# Minibinder edits against a family 28 glycosyl transferase domain

Target, a glycosyl transferase family 28 C-terminal domain-containing protein from Alphaproteobacteria: MILLTIGTMLPFDRLVRVVDRWAGVHREEEVIAQIGDRGVYEPKHMQWMRFVPPDEFAAMVDRSRLLIAHAGTGSFLLAAERARPIVLFPRLAWLGEHTSDHQLQTARWLQHKRGVHIAMTEEELPSAIAAALAQPEVVVEPIPPYAPSPFLSRLRDALLN

Starting binder, 88 residues: SEQDKVISLQFQGIKGLQTMVKELDGKLKKSTKKHLKFAINYLIKKIDEYGSSLKDFKKILEKLKEKVKDSKEVQKAVDIMLEEFFGN

Computed backbone of the complex, before any changes:
Amino acid sequence: MILLTIGTMLPFDRLVRVVDRWAGVHREEEVIAQIGDRGVYEPKHMQWMRFVPPDEFAAMVDRSRLLIAHAGTGSFLLAAERARPIVLFPRLAWLGEHTSDHQLQTARWLQHKRGVHIAMTEEELPSAIAAALAQPEVVVEPIPPYAPSPFLSRLRDALLN
Amino acid sequence: SEQDKVISLQFQGIKGLQTMVKELDGKLKKSTKKHLKFAINYLIKKIDEYGSSLKDFKKILEKLKEKVKDSKEVQKAVDIMLEEFFGN
Repeated sequence: MILLTIGTMLPFDRLVRVVDRWAGVHREEEVIAQIGDRGVYEPKHMQWMRFVPPDEFAAMVDRSRLLIAHAGTGSFLLAAERARPIVLFPRLAWLGEHTSDHQLQTARWLQHKRGVHIAMTEEELPSAIAAALAQPEVVVEPIPPYAPSPFLSRLRDALLN
Repeated sequence: SEQDKVISLQFQGIKGLQTMVKELDGKLKKSTKKHLKFAINYLIKKIDEYGSSLKDFKKILEKLKEKVKDSKEVQKAVDIMLEEFFGN
């Protein structure tokens, strides 16, 4: 199963539409999409829902073999935590999808990370999906353990007291 | 660049709190755990919506502090993030 998520605050009909079209051509792949509350495009070739409770969403990630997501920091962290490959597609400010180019910069920062596949345009998305599916063992690396730092020690102290 | 700094601080903030949820599992008061999980979800959501500048990230943390005012422990954790990232 391939899991698409766009987050819950901002519509991303451009990504939802491109993945839906891809699913229509690749009918052998099960795609399930979380499309948020504010978009107007309704998929024709994949199962979809607007909101998923966090516990259910984590279970869906564990059933997936590939994540497709907006290029949010949370999406990368989720892929790292659950050891999944991920395709990231950034929202673009000039298309009115975000107030800034934050996701474009996140995608550029992440583009060389193991298990991360970037599609900067709609035309690149099928190739990014194909590349990720061809290397299912190449997953996002776990975030390295830290030694305790003054910052983490301060957080621990505050939270326990 | 400033954007590289913003991304780094956002990553440290989210990861720091997520590490605490994992590390302190079974040790947190029920109320503290609830507010900590809320804070993590709030940061992820608002960073996706607004997270383009240091000023915007600081505002997100300031609003989070108000949203968790019922938990002195989580409120203090937010203050630590504000101090660490912005020198307050």

The site on the target includes a hydrophobic patch around F76, L77 and W109, a more polar region around T73, H98 and H102, and a C-terminal helix carrying F151, L155 and L159. The binder meets it mainly through helices 1, 2 and 4.

All structures and binding outcomes here are computed, not measured. Each candidate is made from, and compared with, the best design so far, called the reference. Edits always refer to binder residues.

## Helix 2 and the polar region

The first candidate is I47Y+V74H. I47 grazes target H102, and V74, in helix 4, grazes target L159. The predicted verdict is greatly reduced binding. No reliable bound arrangement emerges. Either larger ring could crowd its surroundings, but the two effects cannot be separated.

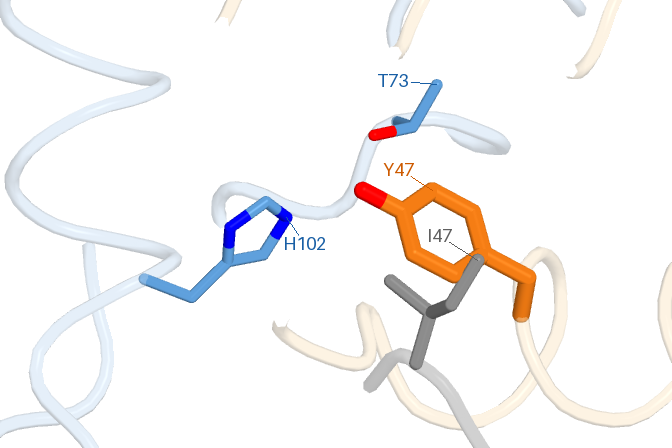
I47Y near target T73 and H102, with the old side chain in gray, the new one in orange and target residues in blue. Dashes in these pictures mark polar contacts in a single prediction; a bond that most other predictions lack is treated as absent in the text.

K46F replaces a helix 2 lysine that only brushes target M9. With this edit, binding is expected to stay flat. The phenylalanine makes equally little contact, so its hydrophobic surface probably goes unused.

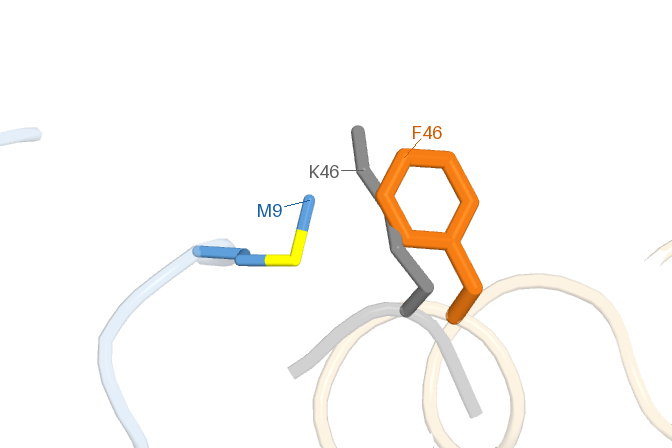
K46F beside target M9.

Q12E+I47S changes Q12, in marginal contact with target F151, and I47, in marginal contact with target H102. This variant is predicted to bind more tightly and becomes the reference. E12 remains peripheral, while S47 forms a backbone hydrogen bond with H102. Binder D48 gains contact with target G72 and a hydrogen bond to the T73 backbone, and binder F11 reaches target L110. The smaller serine may let helix 2 settle closer, although neither edit is tested alone.

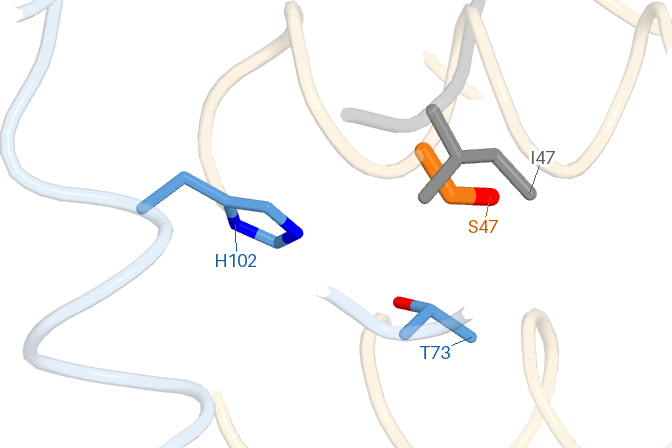
I47S with target T73 and H102.

## Helix 1 and the hydrophobic patch

Q3K alters a residue resting against target Q105. The computed call is flat binding. Lysine keeps that contact, and a backbone hydrogen bond from binder G51 to target H102 appears without evident benefit. Either long polar side chain seems to suit this position.

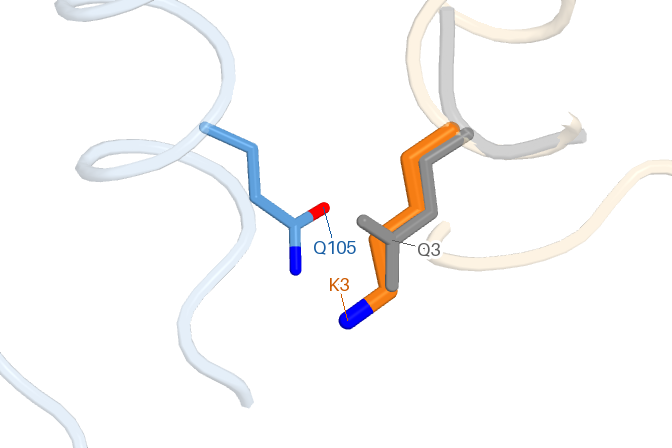
Q3K beside target Q105.

K15R+A77E changes K15, which lies against target I143, and A77, which lies against target L159. The predicted verdict is sharply reduced binding, and the complex can no longer be modelled with confidence. Arginine retains the existing charge, whereas glutamate brings a new one to a hydrophobic contact. That makes A77E the likelier cause, but only by inference.

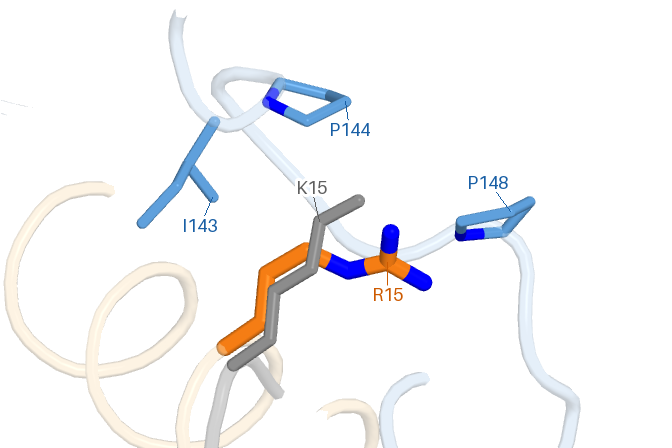
K15R near target I143, P144 and P148.

K15I changes the same lysine beside target I143, this time alone. Binding is expected to rise greatly, and the candidate becomes the reference. I15 touches both I143 and L77 of the target. A branched hydrocarbon probably suits these nonpolar neighbours better than a flexible, charged chain that is costly to remove from water.

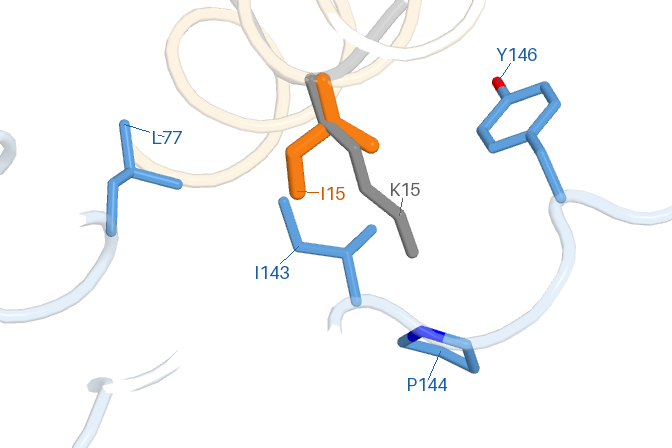
I15 from the K15I edit among target L77, I143, P144 and Y146.

In S8D+E12K, S8 starts against target W109 and E12 at the fringe of target F151. The variant is predicted to bind about as tightly as the reference. D8 only skims W109, and K12 stays peripheral. Unless the edits offset each other, the charge at position 12 matters little.

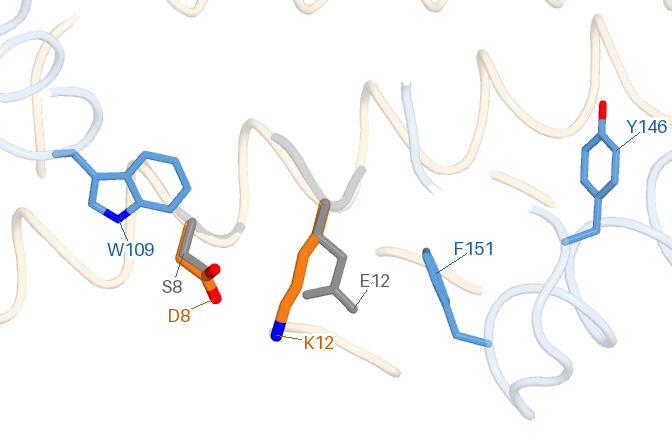
S8D and E12K with target W109, Y146 and F151.

Q18M replaces a glutamine in light contact with target L77 and I143. The computed call is weaker binding. Methionine engages both residues more fully, but binder I14 loses its contact with L77. The new side chain may displace a neighbour, so extra hydrophobic surface need not be a net gain.

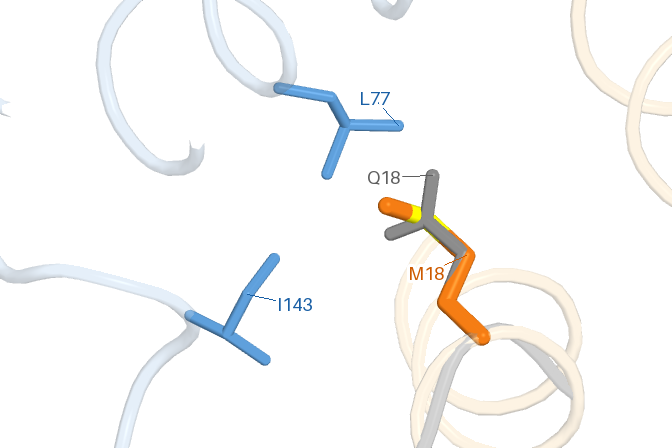
Q18M near target L77 and I143.

## Contacts from helices 2 and 4

E49H changes a residue lying against target M9. The predicted verdict is unchanged binding. Histidine contacts target L10 instead, while binder S47 and S52 gain hydrogen bonds to target T73 and Q105, respectively. Polar bonds that merely replace bonds to water often add little, which may apply here.

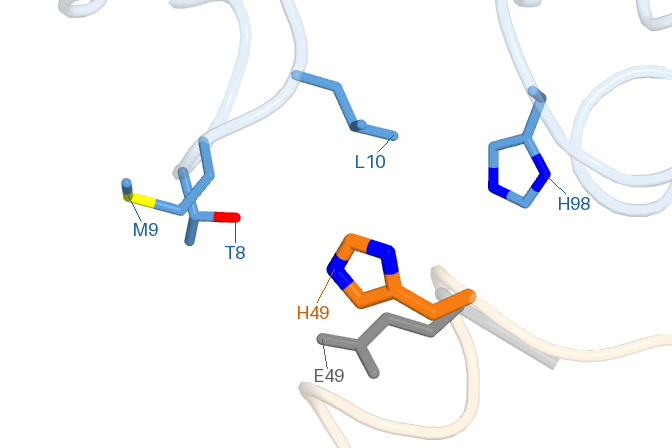
E49H near target T8, M9, L10 and H98.

L36M+A77F alters two residues that both touch target L159. With these edits, binding is expected to fall steeply. M36 keeps that contact, F77 moves onto target L155, and binder L17 loses its own contact with L155. The ring may be too bulky for the space alanine occupies. Both substitutions at position 77 accompany large predicted losses, but each comes with a second edit.

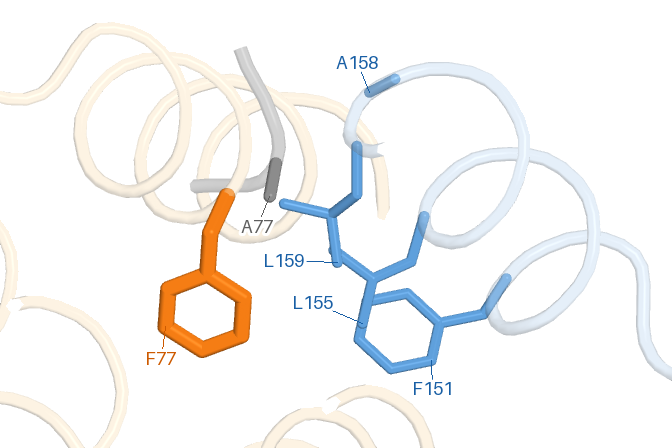
A77F with target F151, L155, A158 and L159.

## Around target W109, T73 and A158

I7P+I14H changes I7, which rests on target Q105 and W109, and I14, which touches target L77. The variant is predicted to bind far less tightly than the reference. P7 adds target T106, H14 adds target T73, and binder K76 gains contact with target A158. However, binder D4, L17 and I44 lose target W109, L155 and L77, respectively. Proline can distort a helix and histidine brings polarity to a nonpolar patch, so either could be responsible.

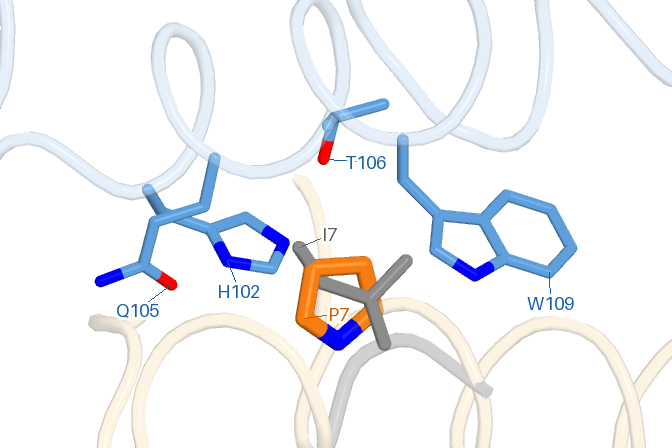
I7P with target H102, Q105, T106 and W109.

K76R replaces a helix 4 lysine that grazes target A158. The computed call is little or no change in binding. Arginine lies against A158 and hydrogen-bonds to the backbones of target A158 and N161. These bonds at the chain's end are probably too exposed to contribute much.

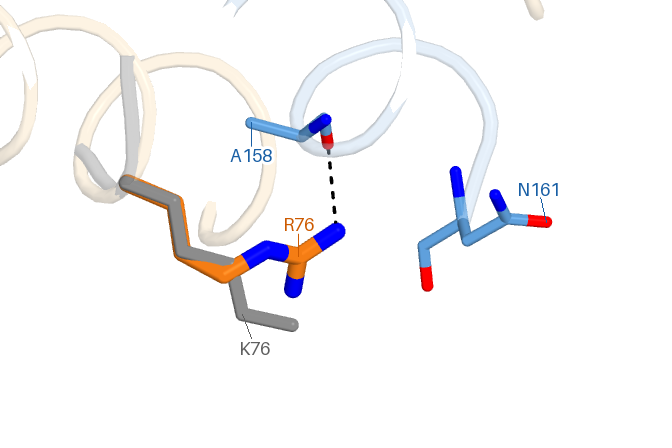
K76R beside target A158 and N161.

F11Y adds a hydroxyl to a ring surrounded by target T73, F76, L77, W109 and L110. The predicted verdict is improved binding, and this candidate becomes the reference. Tyrosine keeps all those contacts except L110 and hydrogen-bonds to the T73 backbone. Binder S47 now touches T73. Binder D48 trades its G72 contact and earlier T73 bond for a bond from its own backbone to T73 and another to target Q103. The hydroxyl probably helps by finding a polar partner while the ring stays in hydrophobic surroundings.

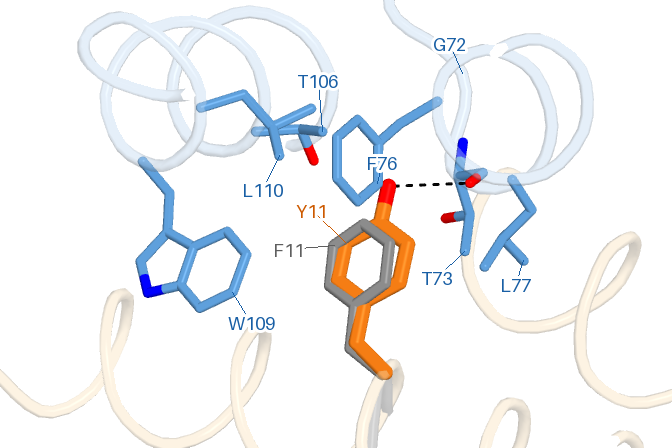
F11Y among target G72, T73, F76, L77, T106, W109 and L110.

D48H replaces the aspartate that bonds to target Q103 and makes backbone hydrogen bonds with target T73 and H98. With this edit, binding is expected to drop sharply. No dependable complex is obtained. Histidine is larger and lacks the carboxylate, so it probably cannot fit the same polar network.

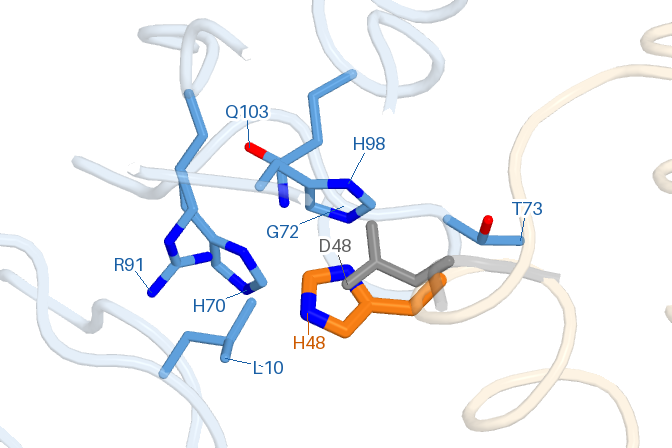
The D48H variant laid onto the earlier design's pose, near target H70, T73, R91, H98 and Q103.

## Isoleucines near target W109 and L77

I7L substitutes an isomer for the residue against target Q105 and W109. The variant is predicted to bind much less tightly than the reference. Leucine keeps only W109. Binder S8 loses contact with W109, and the hydrogen bonds from binder Q10 to target H102 and from binder Y11 to target T73 disappear. Isoleucine's branch near the backbone may help seat helix 1 in a way that neither leucine nor proline reproduces.

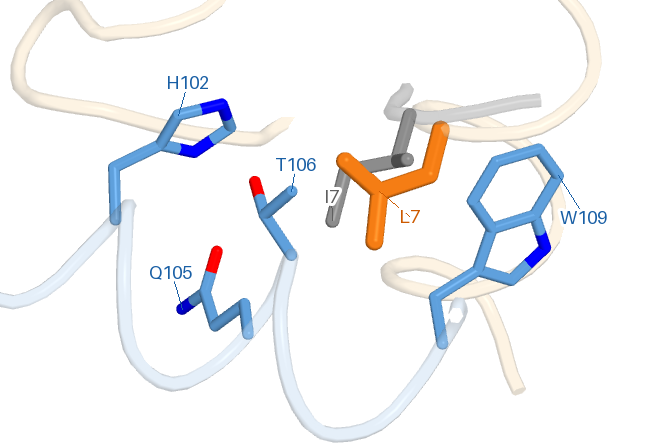
I7L with target H102, Q105, T106 and W109.

I44L makes the same exchange in helix 2, where I44 touches target L77. The computed call is much weaker binding. L44 has no persistent target contact. Binder Q10 loses its bond to target H102, and binder Y11 loses both its bond and its packing with target T73. A salt bridge gained between binder E84 and target R154 does not compensate. Side-chain shape again appears to matter beyond hydrophobicity alone.

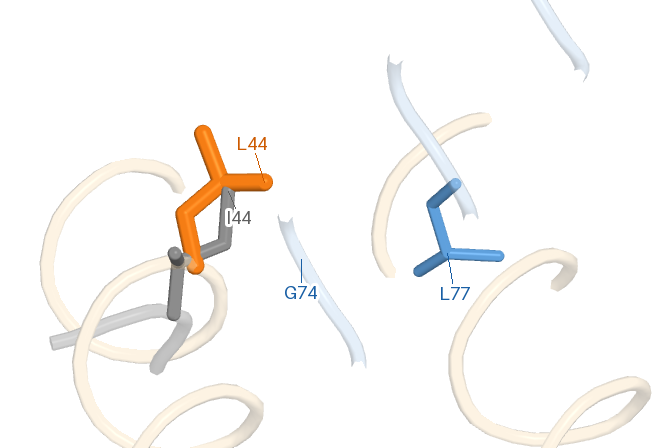
I44L near target G74 and L77.

I14Y enlarges a residue that, in the current reference, only brushes target T73 and L77. The predicted verdict is greatly reduced binding. Tyrosine touches and hydrogen-bonds to target E81, and the binder shifts. Binder Q3, I7 and Y11 gain target W109, F76 and I143, respectively, while Q3 and I7 leave target Q105 and binder S8 leaves W109. There is probably too little room for a ring here, consistent with the candidate containing I14H.

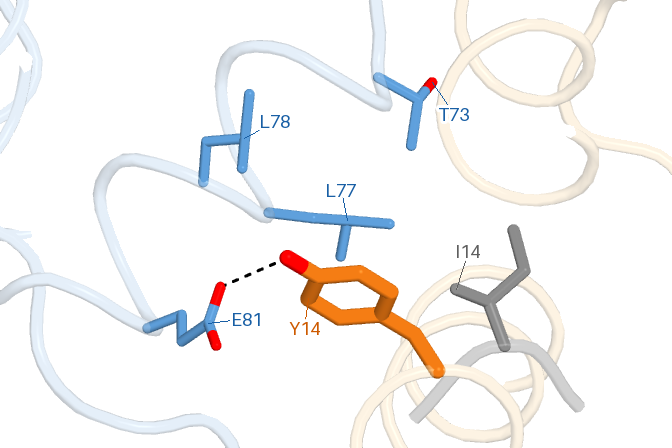
I14Y with target T73, L77, L78 and E81.

## What the target favors

The best design carries F11Y+Q12E+K15I+I47S. It has a confidently modelled interface and is predicted to bind far better than the starting binder.

Final binder: SEQDKVISLQYEGIIGLQTMVKELDGKLKKSTKKHLKFAINYLIKKSDEYGSSLKDFKKILEKLKEKVKDSKEVQKAVDIMLEEFFGN

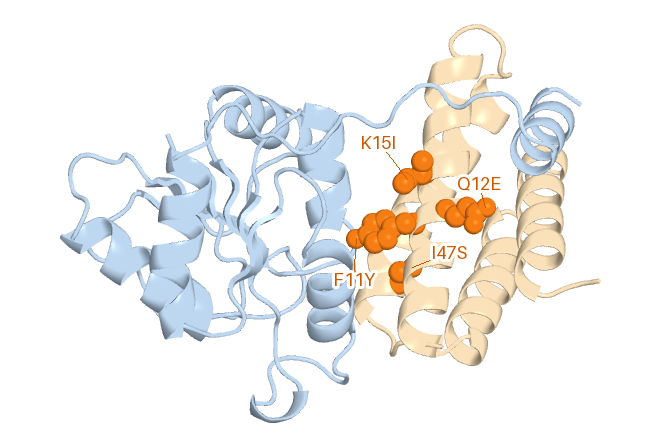
The whole final complex, with the target in pale blue, the binder in pale orange and side chains that differ from the start as orange spheres.

At the hydrophobic patch, the predictions favor isoleucine at binder position 15, against target L77, I143 and Y146. They favor tyrosine at 11, with its ring among target F76, L77 and W109 and a hydrogen bond to the T73 backbone. Isoleucine is preferred at 7, 14 and 44, and even leucine is a poor substitute at 7 and 44. In the polar region, they favor aspartate at 48 and, less certainly, a small residue such as serine at 47.

Along the target's C-terminal helix, binder L17, M20, L24, L28, L36, A77, I80, M81 and F85 cover the nonpolar face around F151, L155 and L159. Binder E23 and E83 form salt bridges with target R156 and R154. Most of these positions are untested, though paired edits suggest keeping 77 small and uncharged.

The substitutions tried at binder positions 3, 8, 12, 46, 49 and 76 leave predicted binding about the same. The predictions argue against rings at 14 and 48, methionine at 18 and probably proline within helix 1, and more generally against new contacts that displace those already seating helix 1.